Researcher: The target is flagellum biosynthesis repressor protein FlbT 1, from Rhodobacterales.

Target sequence: MALKITLKPHERMVVNGCVIRNSDRRHVLMIENRADVVRGEDLLGEDIPATPVKEAYFLIQTALIQPDLRSVLVPKIQTRLVDIATIYSVHMTDGVFEAANFVAVHDFYKAMAALRALMRHEEEVQATLDAQLERDTPQAPLAGVLAPGAEPELAGE

Starting minibinder sequence: SRAERRQAILDFMKANFYKLPTDEDVEGAKALVEAARRVGDPKLAKKAFRFYRYIRLRVTLAKQ

Modelled complex:
């Protein structure tokens, strides 16, 4: 069955490990056959990962996209997944073990999928905490940091 | 120096990223945001604030 994907201007996606970047206009794509699709919302940028799980996710994403880096990245990813398993409770680590198994057989697409539930949970808890922080802490720099688009990147040097 | 203060803050965050945090570490991370703002480096302050958000998250998750 065809998969319909709407791409925003300049949005990226990954299809079977191939990076596709949209042009400066909105486009709708139809993927007519089975493919391993990572949408732009599931891609992490180069910015500092917020959590150890997101760091591992980004490394796996890099291994998916750049096969020539896999021999270097796989050991790093496995070390990070072990670290994550030690700092998270047993109830939260099932996805971590699944990701490690998929990384070992170079199924980086499924490895990424295995971590999304934990990342989603972290994001849900973070959103609750951010909302409480915004109400309770007027000195927080939320307007400049969390606001979409406008960021106070005045002096990099 | 300012460069030394910037590096000390970055080193602190790196050293504590994988550590299992406590409620006391939440207060320490909050103080780190203020220290980063005093350096006058907006990128450093942003990183320190993200680190503080992370520490709060980890402490909350540890209670589950």
């Amino acid at each position: 069955m065809a998969l319909k994907i709407t791409l925003k201007p300049h949005e990226r996606m990954v299809v079977n490990g191939c990076v596709i970047r949209n042009s400066d206009r909105r486009h709708v794509l139809m993927i007519e056959n089975r493919a391993d699709v990572v949408r732009g919302e599931d891609l992490l940028g180069e910015d500092i990962p917020a959590t150890p799980v997101k760091e591992a996710y980004f490394l796996i994403q890099t291994a998916l996209i750049q096969p020539d880096l896999r021999s270097v990245l796989v050991p790093k990813i496995q070390t990070r997944l072990v670290d994550i398993a030690t700092i998270y409770s047993v109830h939260m680590t099932d996805g971590v073990f699944e990701a490690a198994n998929f990384v070992a057989v170079h199924d980086f697409y499924k490895a990424m999928a295995a971590l999304r539930a934990l990342m989603r949970h972290e994001e849900e808890v973070q959103a609750t905490l951010d909302a409480q922080l915004e109400r309770d802490t007027p000195q927080a720099p939320l307007a400049g940091v969390l606001a979409p688009g406008a960021e106070p990147e005045l002096a990099g040097e | 120096s300012r460069a030394e203060r910037r590096q000390a803050i970055l080193d602190f965050m790196k050293a504590n990223f994988y550590k299992l945090p406590t409620d006391e570490d939440v207060e320490g991370a909050k103080a780190l945001v203020e220290a980063a703002r005093r350096v006058g480096d907006p990128k450093l302050a942003k990183k320190a604030f993200r680190f503080y958000r992370y520490i709060r998250l980890r402490v909350t998750l540890a209670k589950q």

Modeller: The structures are computed rather than measured, so every effect on binding is a prediction.

Researcher: What does Thr60→Leu, in the binder's third helix, do?

Modeller: It underperforms the starting design in silico. Thr60 rests against the target's Val125 and Leu129, and with leucine the binder has no reliable placement. Leucine suits such nonpolar neighbours chemically, so its extra bulk may be the difficulty. The starting design remains the current lead.

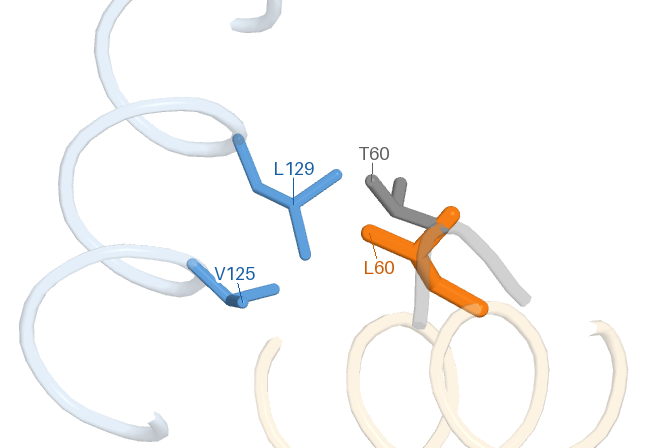
Thr60→Leu is shown with the old side chain in gray, the new one in orange, and the target's Val125 and Leu129 in blue. Only one of the repeated predictions is pictured each time, with dashes for its possible hydrogen bonds; the text follows the consensus of the predictions, so the two can differ.

Researcher: And Arg37→Trp, in the binder's second helix?

Modeller: The variant is about level with the current lead in silico. Arg37 has no lasting contact with the target, whereas tryptophan reaches the target's Leu142 and Val145. That added nonpolar contact brings no evident advantage, and arginine stays.

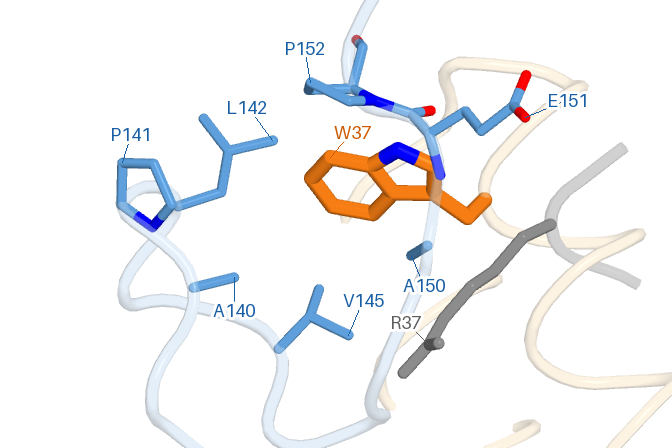
Arg37→Trp is shown with target residues including Leu142 and Val145.

Researcher: How does Arg50→Asn, in the third helix, compare?

Modeller: It outperforms the starting design in silico and becomes the current lead. Arginine only grazes the target's Asp47 and Ile48, and asparagine just brushes the target's Val145, Ala150 and Glu151. A short, neutral polar group may sit more easily here, but these faint contacts don't explain the gain.

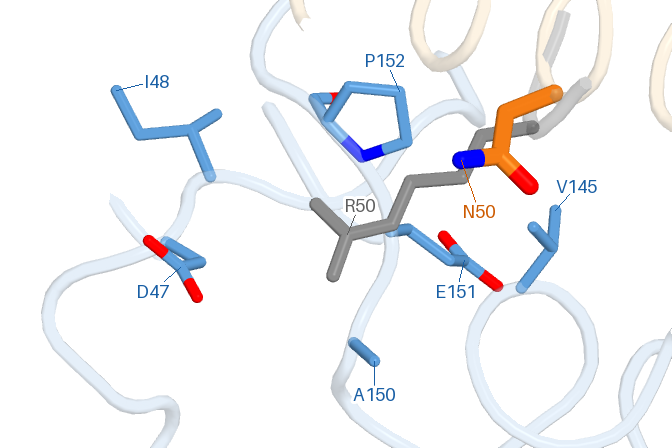
Arg50→Asn appears with the target's Asp47, Ile48, Val145, Ala150 and Glu151.

Researcher: What about Tyr18→Lys, in the loop after the binder's first helix?

Modeller: In silico, it underperforms the current lead by a wide margin. Tyr18 lies against the target's Pro52, Arg80 and Asp83, and hydrogen-bonds to its Glu55 and Arg80. With lysine, no dependable complex is predicted. A flexible, positive chain probably cannot replace a flat ring with a hydroxyl at its tip.

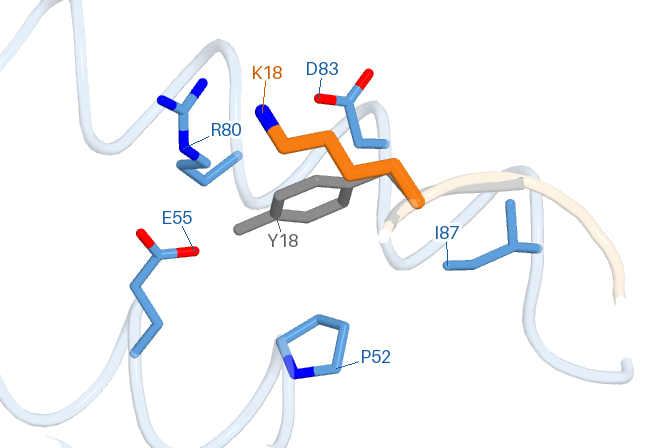
Tyr18→Lys is overlaid on the earlier pose, beside the target's Pro52, Glu55, Arg80 and Asp83.

Researcher: And Tyr18→Asp at the same position?

Modeller: This also underperforms heavily in silico, leaving the binder's placement uncertain. Aspartate could in principle pair with the target's Arg80, but it is much shorter than tyrosine and would bring negative charge near the target's Glu55 and Asp83. Losing the tyrosine may be damaging enough by itself.

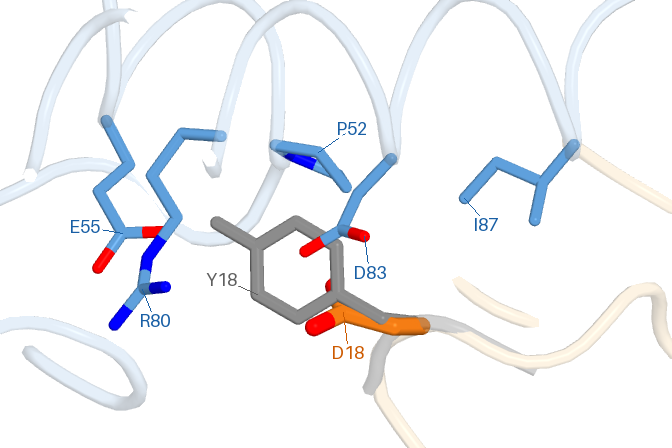
Tyr18→Asp is overlaid on the earlier pose, near the target's Glu55, Arg80 and Asp83.

Researcher: How does Tyr18→Phe fare?

Modeller: It greatly underperforms the current lead in silico, again without a trustworthy bound arrangement. Phenylalanine keeps the ring and removes only the hydroxyl. That suggests the hydrogen bonding to the target's Glu55 and Arg80 matters, and all three replacements fit a need for a hydroxyl held at tyrosine's reach. Tyr18 stays.

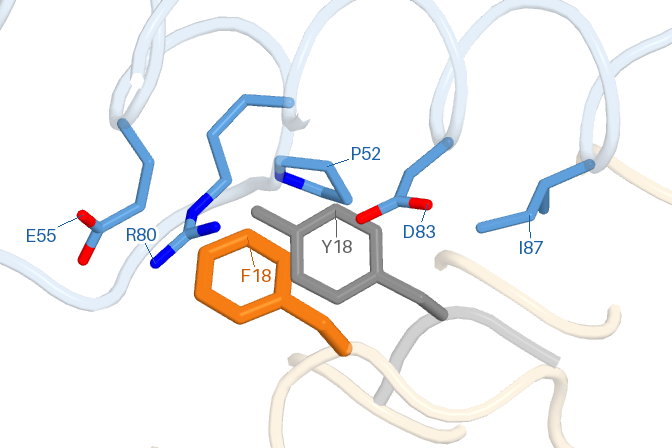
Tyr18→Phe is drawn among the target's Pro52, Glu55, Arg80, Asp83 and Ile87.

Researcher: What comes of Met13→Trp, in the binder's first helix?

Modeller: The variant underperforms severely in silico. Met13 makes no consistent target contact, yet with tryptophan the binder finds no convincing position. Lost contacts cannot account for that. The large ring might disturb the binder's own packing or crowd the interface.

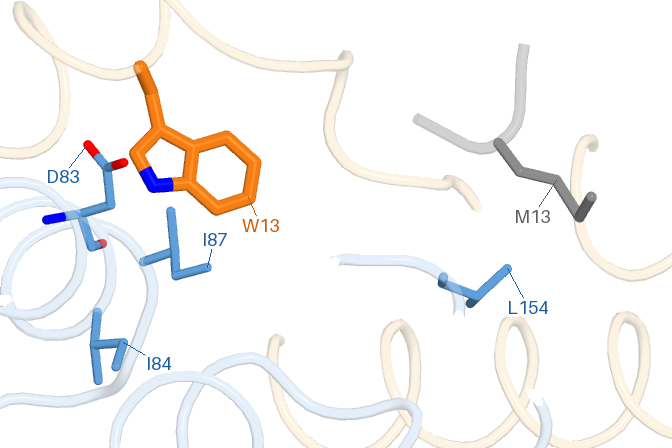
Met13→Trp is superimposed on the earlier pose, with the target's Asp83, Ile84, Ile87 and Leu154.

Researcher: What is predicted for Leu57→Arg, in the third helix?

Modeller: It underperforms the current lead by a long way in silico. Leu57 nestles against Glu122, Val125 and Gln126 along a target helix, while the arginine variant cannot be placed reliably. Although the target's Glu122 offers an opposite charge, this spot seems to need a compact nonpolar group against the carbon portions of those side chains.

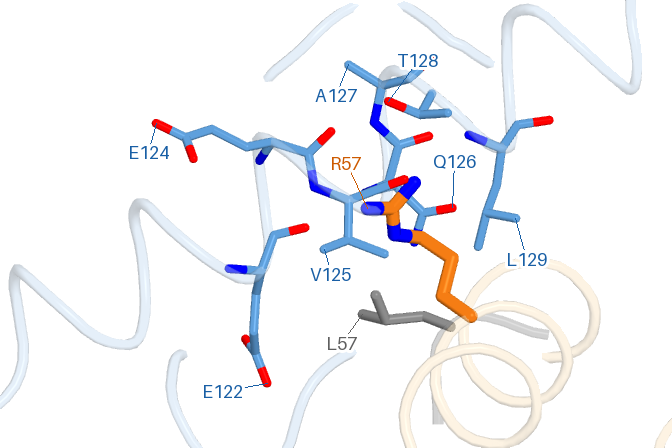
Leu57→Arg is superimposed on the earlier pose, by the target's Glu122, Val125, Gln126 and Leu129.

Researcher: What does Thr60→Leu do now that the binder carries Asn50?

Modeller: Here it underperforms sharply in silico. In the current lead, Thr60 touches the target's Val125, and leucine again leaves the complex poorly defined. Seeing this in both backgrounds strengthens the inference that threonine's small size or its hydroxyl suits the position.

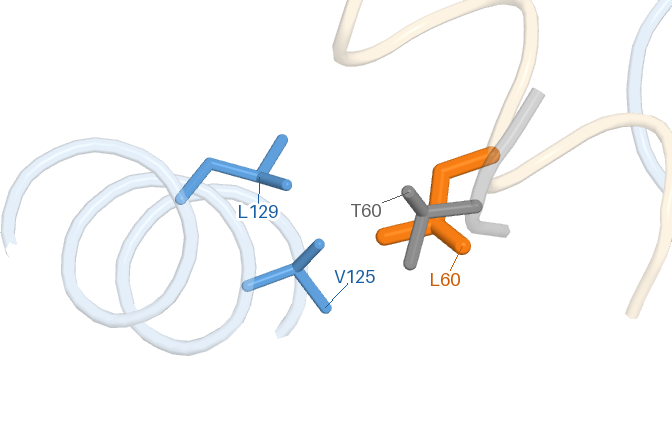
Thr60→Leu is drawn next to the target's Val125 and Leu129.

Researcher: And Asn50→Met, in the same helix?

Modeller: In silico, the variant strongly underperforms the current lead and has no credible docking arrangement. Asn50 only skims the target's Val145, Ala150 and Glu151, so the contacts say little about why. Methionine and arginine are both longer and both fare worse, which may reflect a preference for a short polar residue. Asn50 is kept.

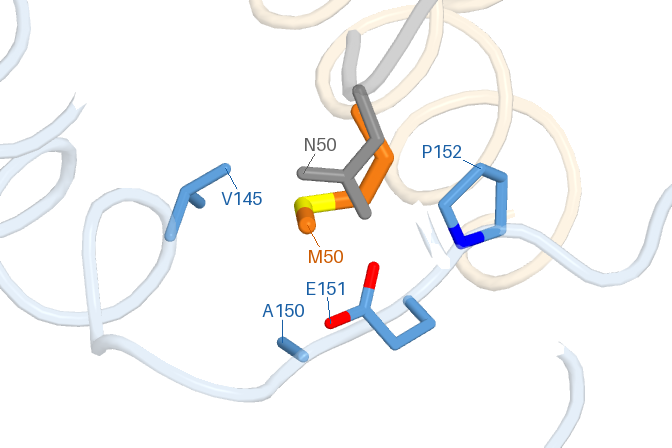
Asn50→Met appears with the target's Val145, Ala150, Glu151 and Pro152.

Researcher: How about its neighbour on the binder, with Phe49→Asn?

Modeller: That underperforms by a large margin in silico. Phe49 sits against a hydrophobic cluster formed by the target's Leu133, Val145 and Leu146. With asparagine, no clear binding mode emerges, plausibly because a small polar amide cannot cover that oily surface.

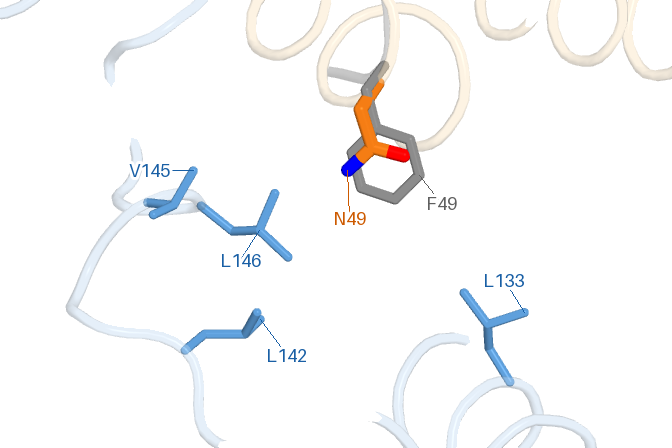
Phe49→Asn is shown with the target's Leu133, Leu142, Val145 and Leu146.

Researcher: And Phe49→Met?

Modeller: It underperforms the current lead in silico, though less than asparagine does. Methionine keeps only a glancing contact with the target's Leu133 and loses its Val145 and Leu146. Elsewhere, the binder's Arg56 gains a hydrogen bond to the target's Gln126 and a salt bridge with its Asp130, which apparently don't compensate. Nonpolar character seems to help here, and the broad ring to help more, so Phe49 stays.

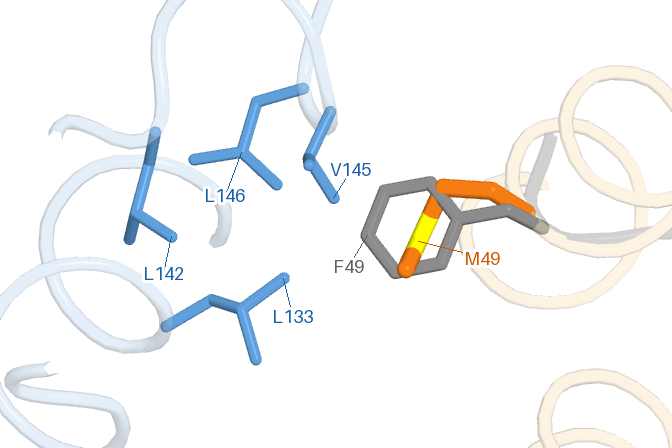
Phe49→Met is drawn alongside the target's Leu133, Leu142, Val145 and Leu146.

Researcher: What happens with Arg53→Val, a turn further along the third helix?

Modeller: The variant underperforms heavily in silico. Arg53 lies along the target's Gln126 and Leu146 and forms a salt bridge with its Asp130. Valine has neither the reach nor the charge for that, which may be why the binder's position becomes uncertain.

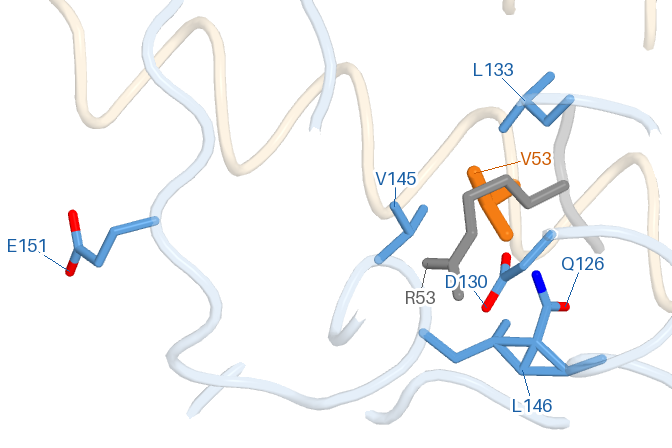
Arg53→Val appears with target residues including Gln126, Asp130 and Leu146.

Researcher: How does Leu20→Phe, back in the binder's loop, compare?

Modeller: It underperforms the current lead in silico. Leu20 makes only light contact with the target's Ile87, and phenylalanine presses against it more fully. However, the binder shifts, and its Phe17 loses contact with the target's Ala50. The local gain may come at the expense of the wider fit, and leucine is retained.

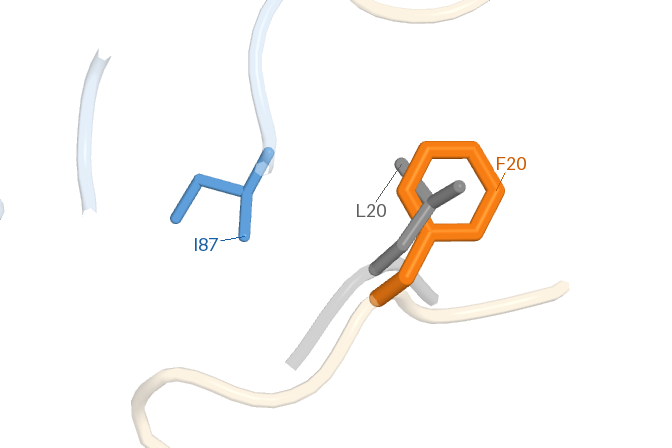
Leu20→Phe is shown beside the target's Ile87.

Researcher: What about Arg53→Phe, in the third helix?

Modeller: In silico it greatly underperforms, and no dependable complex results. Phenylalanine offers more bulk than valine but likewise cannot form a salt bridge with the target's Asp130. Together, the two variants suggest that this position needs arginine's long, positively charged side chain.

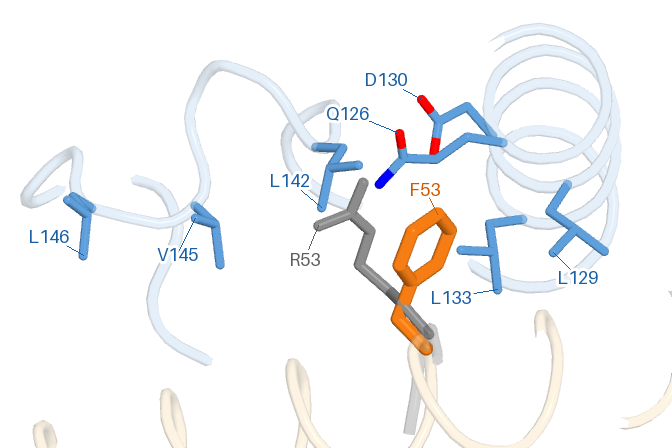
Arg53→Phe is drawn with the target's Gln126, Leu129, Asp130, Leu133 and Leu146.

Researcher: And Arg58→Lys, also in the third helix?

Modeller: This variant outperforms the current lead in silico and replaces it, carrying Asn50 along. Arg58 hydrogen-bonds to the backbone of the target's Ile87 and leans on its Ile87 and Tyr88. Lysine gives up that bond and lies against the target's Pro52 and Ile87.

The binder also moves, so its Phe17 trades the target's Ala50, Thr51 and Pro52 for Leu44, Ile48 and Pro49. The slimmer side chain may allow better overall seating while keeping the positive charge.

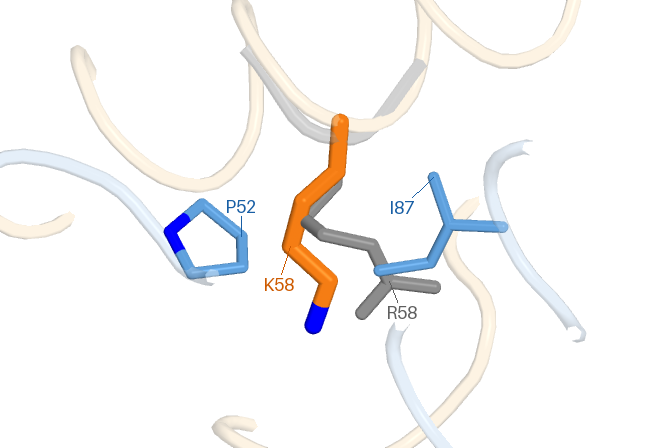
Arg58→Lys is shown with the old binder laid onto the new pose, beside the target's Pro52 and Ile87.

Researcher: What does Lys14→Glu, in the first helix, do?

Modeller: It roughly matches the current lead in silico. Lys14 touches the target's Leu43, while glutamate has no persistent target contact. As the binder repositions, its Leu61 picks up the target's Met92 and its Thr60 leaves the target's Val125. These changes may offset one another, and the edit is not carried forward.

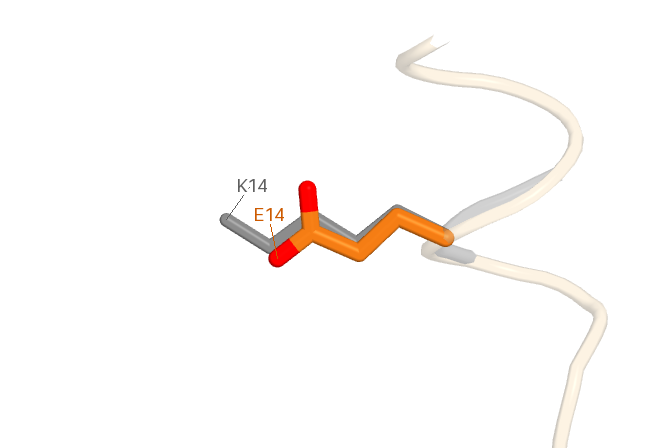
Lys14→Glu is shown with the old binder laid onto the new pose and no target residue near enough to draw.

Researcher: How does Phe17→Lys, in the binder's loop, fare?

Modeller: It outperforms the current lead in silico and is kept. Phe17 rests on the target's Leu44, Ile48 and Pro49, whereas lysine forms a salt bridge with the target's Glu55. The binder shifts, and its Tyr54 leaves the target's Pro49 to lie against Ala50 and Glu55, hydrogen-bonding to the latter. The binder's Lys47 and Asn50 also lose contact with the target's Ile48. A polar network around the target's Glu55 seems to be worth more than the nonpolar contacts given up.

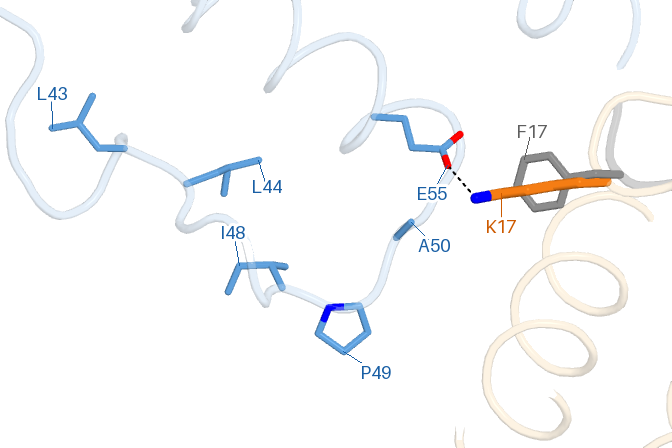
Phe17→Lys appears with the target's Leu44, Ile48, Pro49, Ala50 and Glu55.

Researcher: Which design ranks best overall?

Modeller: The one with Phe17→Lys + Arg50→Asn + Arg58→Lys. It far outperforms the starting design in silico, and its interface is predicted with confidence.

Its sequence: SRAERRQAILDFMKANKYKLPTDEDVEGAKALVEAARRVGDPKLAKKAFNFYRYIRLKVTLAKQ

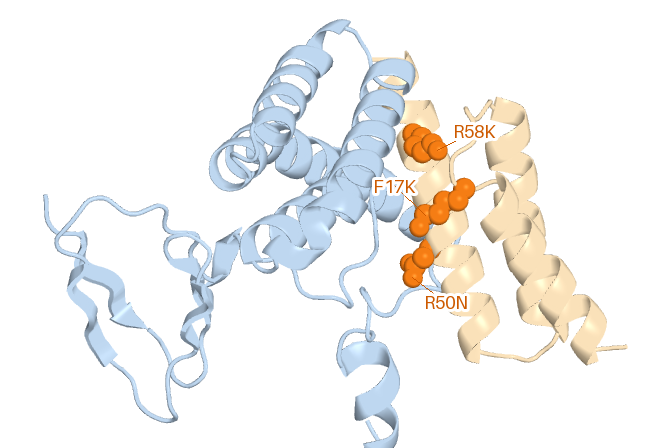
The whole complex is shown with the target in pale blue, the binder in pale orange, and the side chains that differ from the start as orange spheres.

Researcher: What does this target want from a binder?

Modeller: The predictions favor polar anchors alongside closely fitted nonpolar contacts. The target's Glu55 takes a positive charge from the binder's Lys17 and hydrogen bonds from its Tyr18 and Tyr54. The target's Gln126 and Asp130 are met by the binder's long, positive Arg53 and Arg56.

Along the binder's third helix, they favor aromatic Phe49 against the target's Leu133, nonpolar Leu57 against the target's Val125 and its neighbours, and Lys58 against the target's Pro52 and Ile87. Short polar residues do best at binder positions 50 and 60. In the modelled complex, the binder's Leu61 also covers the target's Tyr88, Met92 and Val125, and the binder's Gln64 hydrogen-bonds to the target's His121, though no variant tests binder positions 54, 56, 61 or 64.

The predictions weigh against removing the binder's Tyr18 hydroxyl or Phe49 ring, making position 53 nonpolar, putting arginine at 57, or adding bulk at 13, 20, 50 or 60.